# A nanobody against an Anderseniella PqqD family protein

The target is a PqqD family protein from unclassified Anderseniella, possibly one domain of it: MSQQNIKSDSILIRTSQLPAAELGPDDTVLLDAERGVYYGLEGPARQIWEKLGEETTLDDICNSLIKEYDVERAQCESDTRAFLGELIENGLVKVR

The starting nanobody, numbered sequentially along its chain: QVQLAESGGGLVQAGGSLRLSCAASGRTFLIFFMGWFRQAPGKERDFVAGIFGSSGSTYYADSVKGRFTITRDNYKNTLYLQMDSLKPEDTAVYYCKGLVKTPSLIILDEVWGQGTLVTVSS

The predicted pose of the binder on its target:
Amino acid sequence: MSQQNIKSDSILIRTSQLPAAELGPDDTVLLDAERGVYYGLEGPARQIWEKLGEETTLDDICNSLIKEYDVERAQCESDTRAFLGELIENGLVKVR
Amino acid sequence: QVQLAESGGGLVQAGGSLRLSCAASGRTFLIFFMGWFRQAPGKERDFVAGIFGSSGSTYYADSVKGRFTITRDNYKNTLYLQMDSLKPEDTAVYYCKGLVKTPSLIILDEVWGQGTLVTVSS
Repeated sequence: MSQQNIKSDSILIRTSQLPAAELGPDDTVLLDAERGVYYGLEGPARQIWEKLGEETTLDDICNSLIKEYDVERAQCESDTRAFLGELIENGLVKVR
Repeated sequence: QVQLAESGGGLVQAGGSLRLSCAASGRTFLIFFMGWFRQAPGKERDFVAGIFGSSGSTYYADSVKGRFTITRDNYKNTLYLQMDSLKPEDTAVYYCKGLVKTPSLIILDEVWGQGTLVTVSS
């Protein structure tokens, strides 16, 4: 079942553990050995990834980000939805 | 696109030193990570040392820690590997590797240089 639209209250969480080399406090590189694909996460993307270690929502993520970054709420939701969409498409995050 | 070119390899006696360079060209602002790998005859490419683009954090394989130093010149977009106290076991082709940002928000492309040979004689 494919969902293109993430609702603000959809429950989101990282999928199973992947082989990953976290190489610094500000940067994360993940390797999906089955697909042979590298993923890079830095700055706000790294922070979102950390929050996804527990069940969370788009609303919760955006609430956290607007406290730290100078961004309009609508822009934050749009950017975060796009990022989450790529995580879901690549099997890194699931919607419950 | 990003291109990587290594230089500085050669023949050196055990206990000696060499400095390898990896010049990055093209859209170098897309570089997320750069590092050195080496391949001895009949073996797979092994990690040697790496550095992240924005954080500057460095990482070393146990076998080279304390002998090798990785640095980066951000103005020249050049990665260096200073190799001291060289051993015959360090003999290998040394490759520069980059992980480069793509239009995807998360996927990185892998880029390799052509390699530079280091031979350490006893």

All structures and binding effects here are computed and would need confirming by experiment.

## CDR3, CDR2 and two acidic target residues

Can a candidate with Ser104Ala and Ile107Val out-bind the parent sequence, here the starting nanobody? No, it is predicted to fall far short. In CDR3, Ser104 hydrogen-bonds to Glu86 on a target helix, which alanine, lacking a hydroxyl, only grazes. The smaller Val107 keeps target Tyr39 but loses Val37, and binder Ile106 slips off target Asn90. Either edit could be responsible.

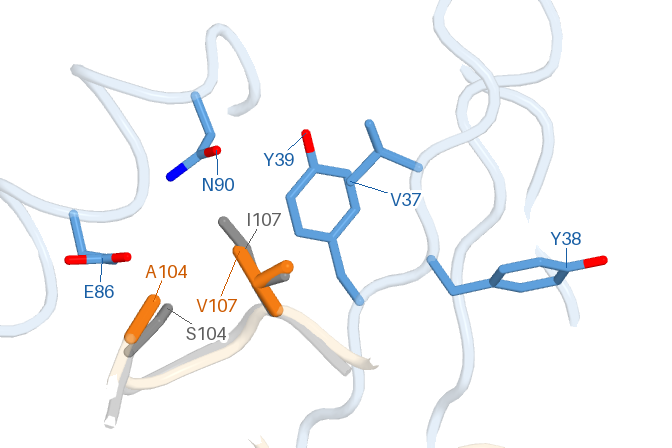
Ser104Ala and Ile107Val near target Val37, Tyr39 and Glu86, with old side chains gray, new ones orange and target residues blue. Throughout, dashed lines are the polar contacts of just the one model drawn; some don't hold up in repeat predictions, and the text doesn't count them.

Is predicted binding better, worse or the same with Ser55Thr and Ser104Val? Much worse. Threonine keeps a hydroxyl, yet fails to reproduce the hydrogen bond from CDR2's Ser55 to target Asp27. Valine cannot make serine's bond to target Glu86, and neighboring binder residues 105 and 106 lose some of their helix packing.

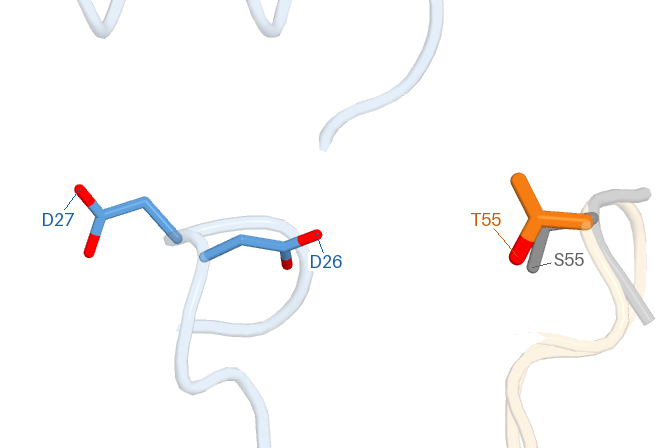
Ser55Thr beside target Asp26 and Asp27.

With Ser55Lys and Leu108Gln, is the nanobody expected to hold on as well as before? No, far less well, and it has no reliable placement on the target. Leu108 normally rests against target Tyr38, Tyr39 and Gly40 while pairing backbones with Tyr38. Polar glutamine may suit that surface poorly, though replacing Ser55, the partner of target Asp27, could also contribute.

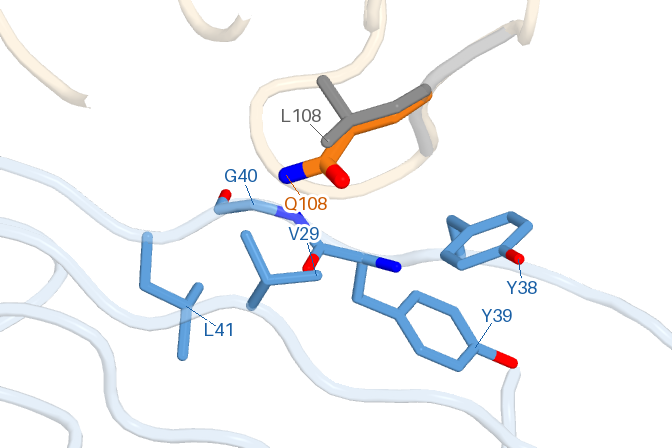
Leu108Gln near target Tyr38, Tyr39 and Gly40, overlaid on the parent's pose.

Do Ser54Arg and Leu105His make predicted binding stronger or weaker? Weaker, by a wide margin. Arginine looks like a natural partner for target Asp27, but merely brushes it where Ser54 made a hydrogen bond. His105 adds a hydrogen bond to target Glu86 while giving up leucine's packing against Ala82 and Phe83. Binder Phe52 also leaves target Val29. The new polar bond apparently cannot cover these losses.

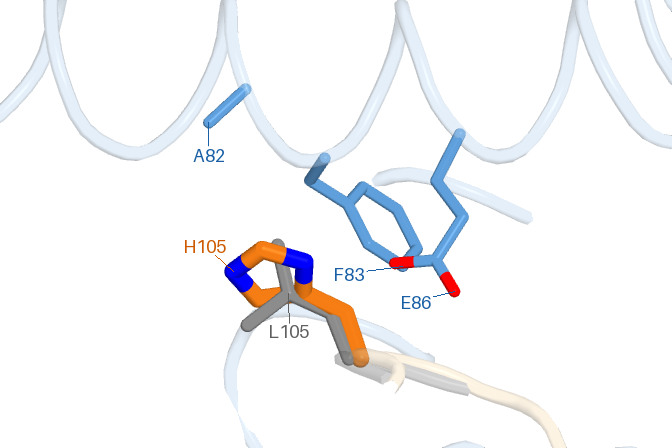
Leu105His beside target Ala82, Phe83 and Glu86.

Is modelled binding preserved, improved or reduced following Leu105Met and Ile107Arg? Preserved, more or less. Flexible, nonpolar methionine keeps all of leucine's helix contacts. Arg107 still lies against target Val37 and Tyr39, probably using its hydrocarbon stem, and adds a hydrogen bond to Asn90. With no clear gain, neither edit is carried forward.

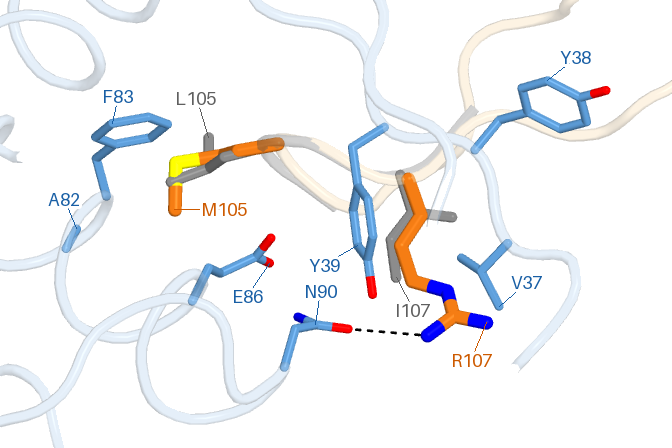
Leu105Met and Ile107Arg among target Val37, Tyr39, Phe83, Glu86 and Asn90.

## CDR1 and the target's strands

Is a candidate with Phe32Asn and Ile107Thr predicted to bind less well than the parent sequence? Yes, much less well, with no trustworthy bound arrangement. In the parent, Phe32 covers target Val29, Gly40, Leu41 and Glu42, while Ile107 meets Val37 and Tyr39. Both replacements are smaller and more polar, so both may give up nonpolar packing.

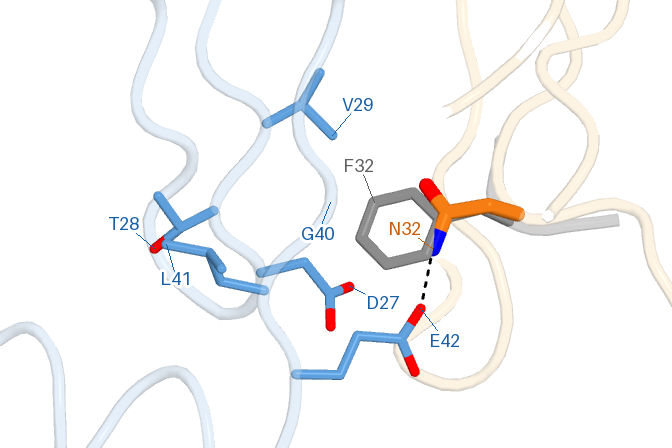
Phe32Asn near target Val29, Gly40, Leu41 and Glu42.

Can Phe32Ser alone beat the parent sequence in predicted binding? No, it falls well short, again without a dependable pose. This time the damage belongs to a single edit. Target Gly40 has no side chain, so a flat ring can lie close to the strand there, and serine is probably too small to cover the same patch.

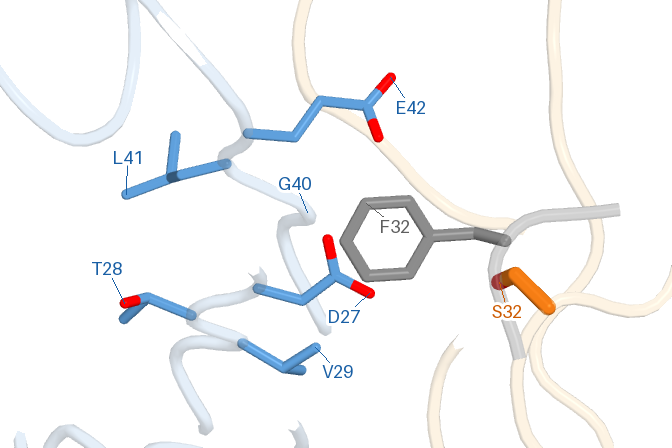
Phe32Ser near target Val29, Gly40 and Glu42.

## CDR2's aromatic sites and CDR3's nonpolar contacts

Do Phe52Lys and Tyr59Gln leave computed binding better, worse or the same? About the same. Phe52 packs against target Leu23, Asp27 and Val29, whereas lysine finds no lasting partner. Gln59 drops tyrosine's hydrogen bond to the target's Leu23 backbone, and binder Ser55 loses its bond to Asp27. The contacts do not explain the tie, but it suggests some slack in CDR2. The parent stays.

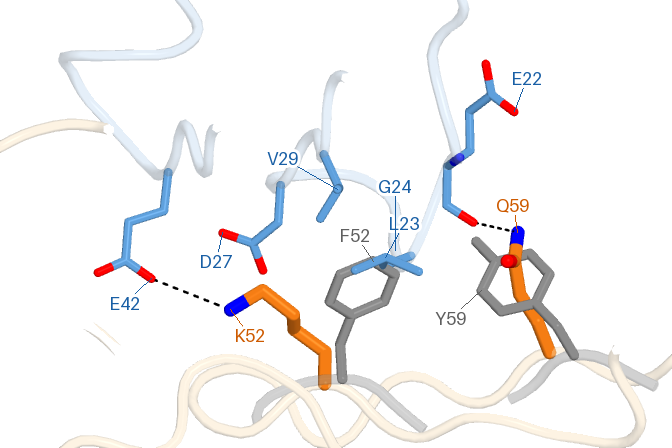
Phe52Lys and Tyr59Gln near target Glu22, Leu23, Asp27 and Val29.

Does the modelled Leu105Phe candidate keep the parent's grip on the target? No, it holds on far less well. Phenylalanine retains leucine's contacts with target Ala82, Phe83 and Glu86. The losses lie elsewhere: binder Phe52 and Ser55 let go of target Asp27, and binder Ile106 of Asn90. The bulky ring may shift how the whole nanobody sits.

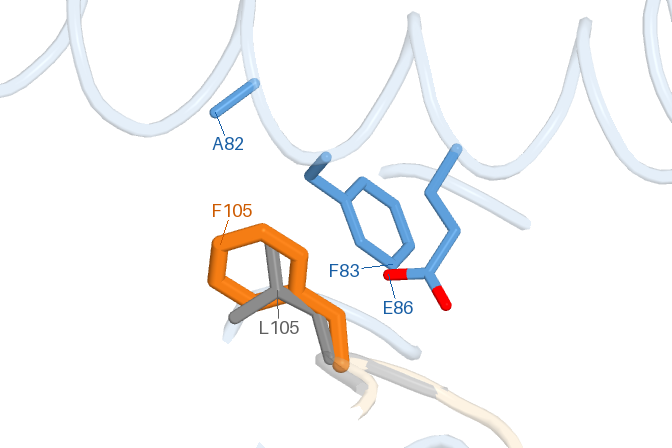
Leu105Phe beside target Ala82, Phe83 and Glu86.

Stronger or weaker: which describes predicted binding with Tyr59Phe and Leu99Ala? Much weaker. Without its hydroxyl, residue 59 trades a hydrogen bond for packing against target Leu23, Gly24 and Pro25, while binder Phe52 loses target Asp27. In CDR3, alanine cannot reach target Val29 and Tyr38 as Leu99 does. That gap is a plausible cause, although the edits are not separated.

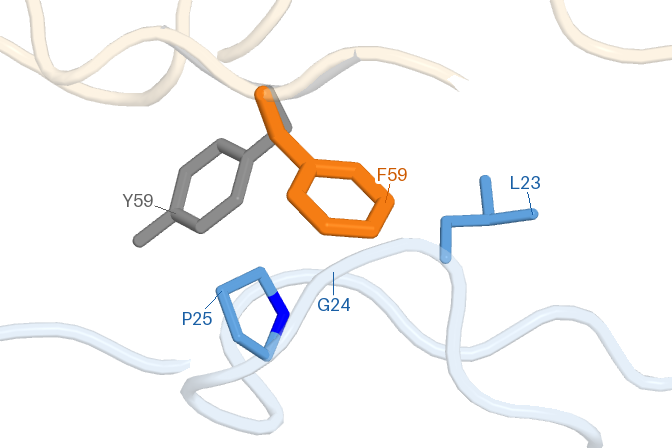
Tyr59Phe near target Leu23, Gly24 and Pro25, with the old binder overlaid on the new pose.

Following Tyr59Arg and Leu105Met, is predicted binding preserved, improved or reduced? Improved. Arg59 rests against Pro25 in a target loop, replacing tyrosine's hydrogen bond to the Leu23 backbone. Met105 keeps leucine's packing on target Ala82, Phe83 and Glu86, along with the backbone bond to Glu86. These modest changes do not show which edit helps. Both are carried forward into the new parent sequence.

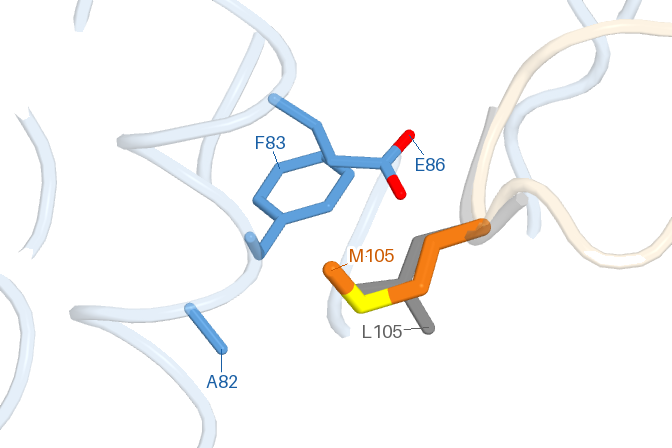
Leu105Met beside target Ala82, Phe83 and Glu86.

Are Arg59Tyr and Ile107Leu expected to make the nanobody bind less well than this parent? Yes, less well. The restored tyrosine touches target Gly24 instead of Pro25, without recovering its original hydrogen bond. Leucine is the same size as isoleucine but branches differently, and keeps target Tyr39 while missing Val37. Either change may account for the decline.

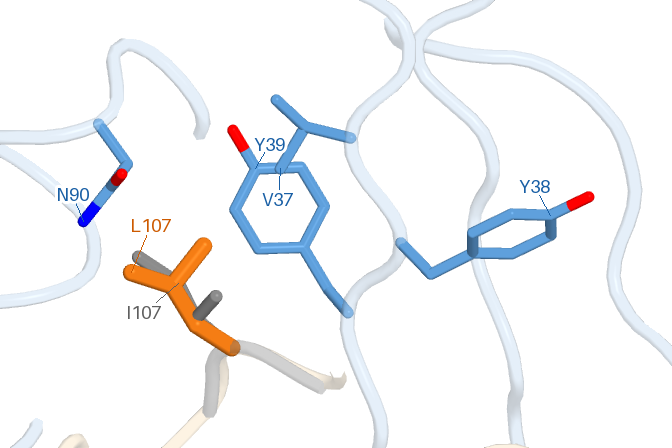
Ile107Leu beside target Val37 and Tyr39.

## Side chains facing the strands and helix

Can the Leu99Ile candidate out-bind the parent sequence in the model? No, it falls far short, and its position on the target becomes uncertain. Leu99 packs against target Val29 and Tyr38. Isoleucine is similarly nonpolar but branches closer to the backbone. Together with the alanine candidate, this suggests a site that needs leucine's particular reach and shape.

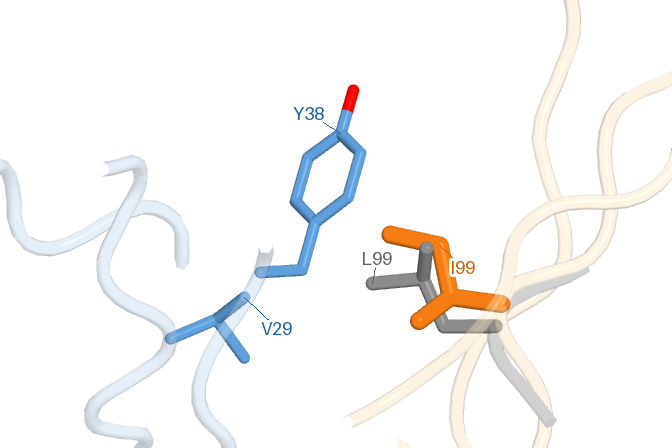
Leu99Ile beside target Val29 and Tyr38.

Is Phe32Trp predicted to be better, worse or the same for binding? Far worse. Tryptophan keeps phenylalanine's contacts with target Val29, Gly40 and Glu42, reaches Leu23 and Asp27 too, and hydrogen-bonds to Glu42. These contacts do not explain the drop. Since smaller residues also fare badly, phenylalanine may simply be the closest fit.

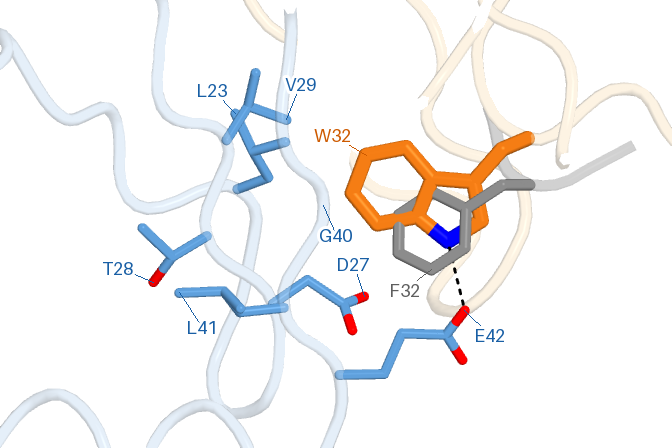
Phe32Trp among target Leu23, Asp27, Val29, Gly40 and Glu42.

Is the Met105Pro candidate expected to hold the target as well as before? No, it holds on less well. Proline has no backbone NH, so it cannot donate Met105's hydrogen bond to target Glu86, and its short ring loses Ala82 and Phe83. Binder Ser104 and Ile106 also lose their contacts with Glu86, suggesting that the disturbance spreads along the loop.

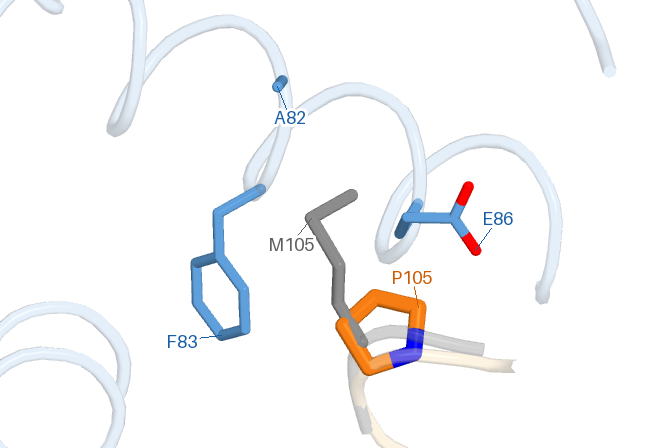
Met105Pro beside target Ala82, Phe83 and Glu86.

Is modelled binding stronger or weaker with Phe52Met and Lys101Leu? Far weaker, and no convincing pose emerges. In this parent, Phe52 lies against target Gly24, Pro25 and Val29, while Lys101 only grazes Glu42, its salt-bridge partner in the starting design. Losing the ring or the positive charge could matter, though the earlier tie involving Phe52Lys cautions against blaming the ring alone.

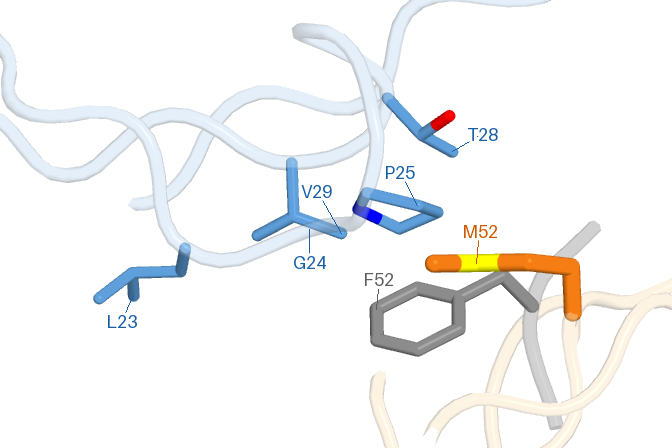
Phe52Met near target Gly24, Pro25 and Val29, overlaid on the parent's pose.

Does Ile106Tyr preserve, improve or reduce predicted binding? It reduces it sharply. Ile106 nestles between strand and helix, touching target Tyr39, Leu41, Phe83, Glu86, Leu87 and Asn90. Tyrosine keeps the backbone bond to target Gly40 but packs only against Ala45 and Phe83. Binder Ser104 and Met105 lose contacts with Glu86 as well. The ring seems too large for isoleucine's pocket.

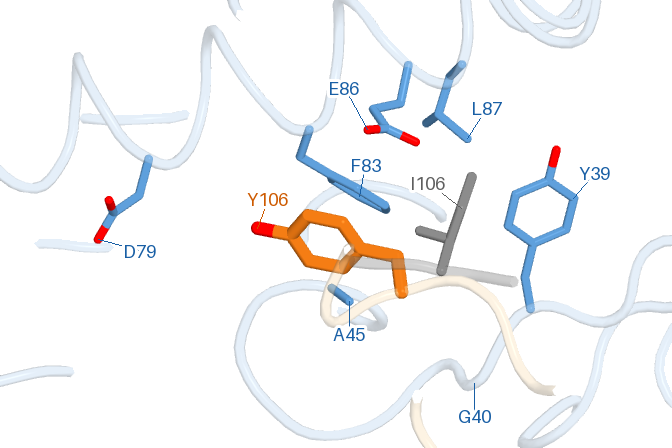
Ile106Tyr among target Tyr39, Gly40, Ala45, Phe83 and Leu87.

## The region around target Tyr38

Is the Lys97Arg candidate predicted to bind less well than the parent sequence? No, it binds better. Arginine keeps lysine's hydrogen bond to target Tyr38 and adds a salt bridge to Glu22, probably because its longer, forked side chain can serve both partners. Binder Phe33 and Phe52 also gain packing on Glu22, and binder Ser57 on target Pro25. The edit joins the parent sequence.

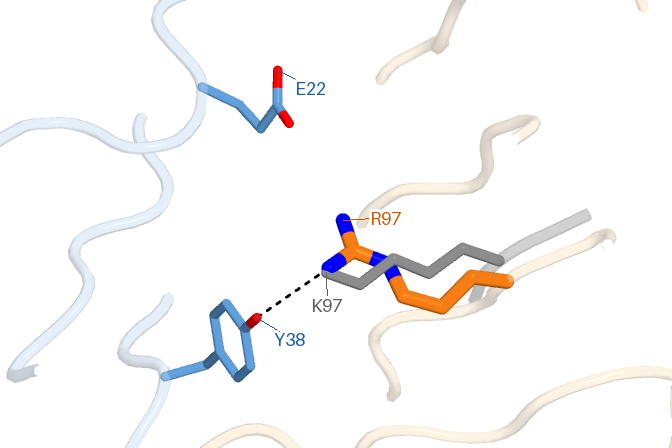
Lys97Arg with target Glu22 and Tyr38.

Can Glu110Ser give a candidate that is predicted to out-bind this parent? No, it falls far short. Glu110, in CDR3, both hydrogen-bonds to target Tyr38 and packs against it, and serine appears too short to do either. Binder Arg97 gains packing on Tyr38, but binder Phe33 and Phe52 lose target Glu22, and Phe52 loses Gly24 too. Glu110 may help organize this whole region.

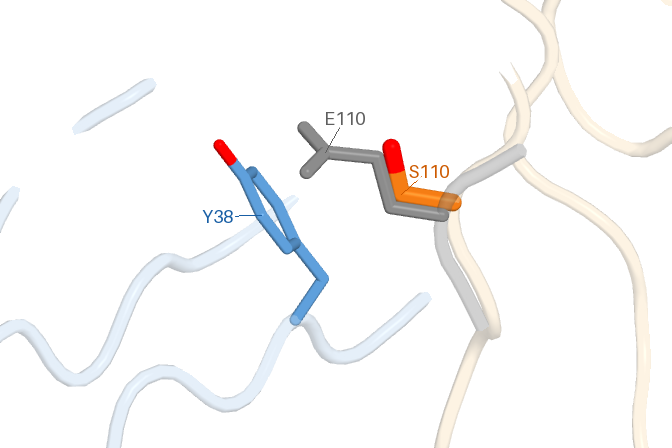
Glu110Ser beside target Tyr38.

## The whole interface

The best design carries Tyr59Arg, Lys97Arg and Leu105Met. It is predicted to bind better than the starting nanobody, with a confidently modelled interface: QVQLAESGGGLVQAGGSLRLSCAASGRTFLIFFMGWFRQAPGKERDFVAGIFGSSGSTRYADSVKGRFTITRDNYKNTLYLQMDSLKPEDTAVYYCRGLVKTPSMIILDEVWGQGTLVTVSS

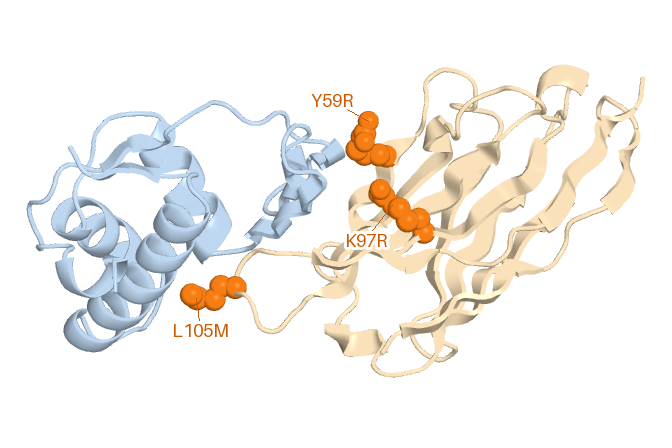
The final complex, with the target pale blue, the binder pale orange and side chains that differ from the start as orange spheres.

The predictions favor a CDR3 that pairs with the target's strand, through backbone bonds from binder Ile106 to Gly40 and binder Leu108 to Tyr38. Around it, they favor closely fitted nonpolar side chains: isoleucine at 106 between strand and helix, leucine at 99 against target Val29 and Tyr38, and phenylalanine at 32 over target Val29 and Gly40. Position 105 suits methionine or leucine against target Ala82 and Phe83. Position 107 appears to need a side chain that reaches both Val37 and Tyr39 on the target.

Among polar contacts, the predictions favor arginine at 97, linking target Glu22 and Tyr38, and glutamate at 110, also holding Tyr38. Binder Ser104 and Lys101, facing target Glu86 and Glu42, look worth keeping, though neither is edited alone. CDR2 seems more negotiable, and Arg59 has no steady target contact in the final model.

The changes to avoid are larger rings at binder positions 32, 105 and 106, proline at 105, small replacements at 32 and 110, and altered branching at 99. On this target, the predictions reward side chains that fit the existing packing, and extra contacts alone do not promise a gain.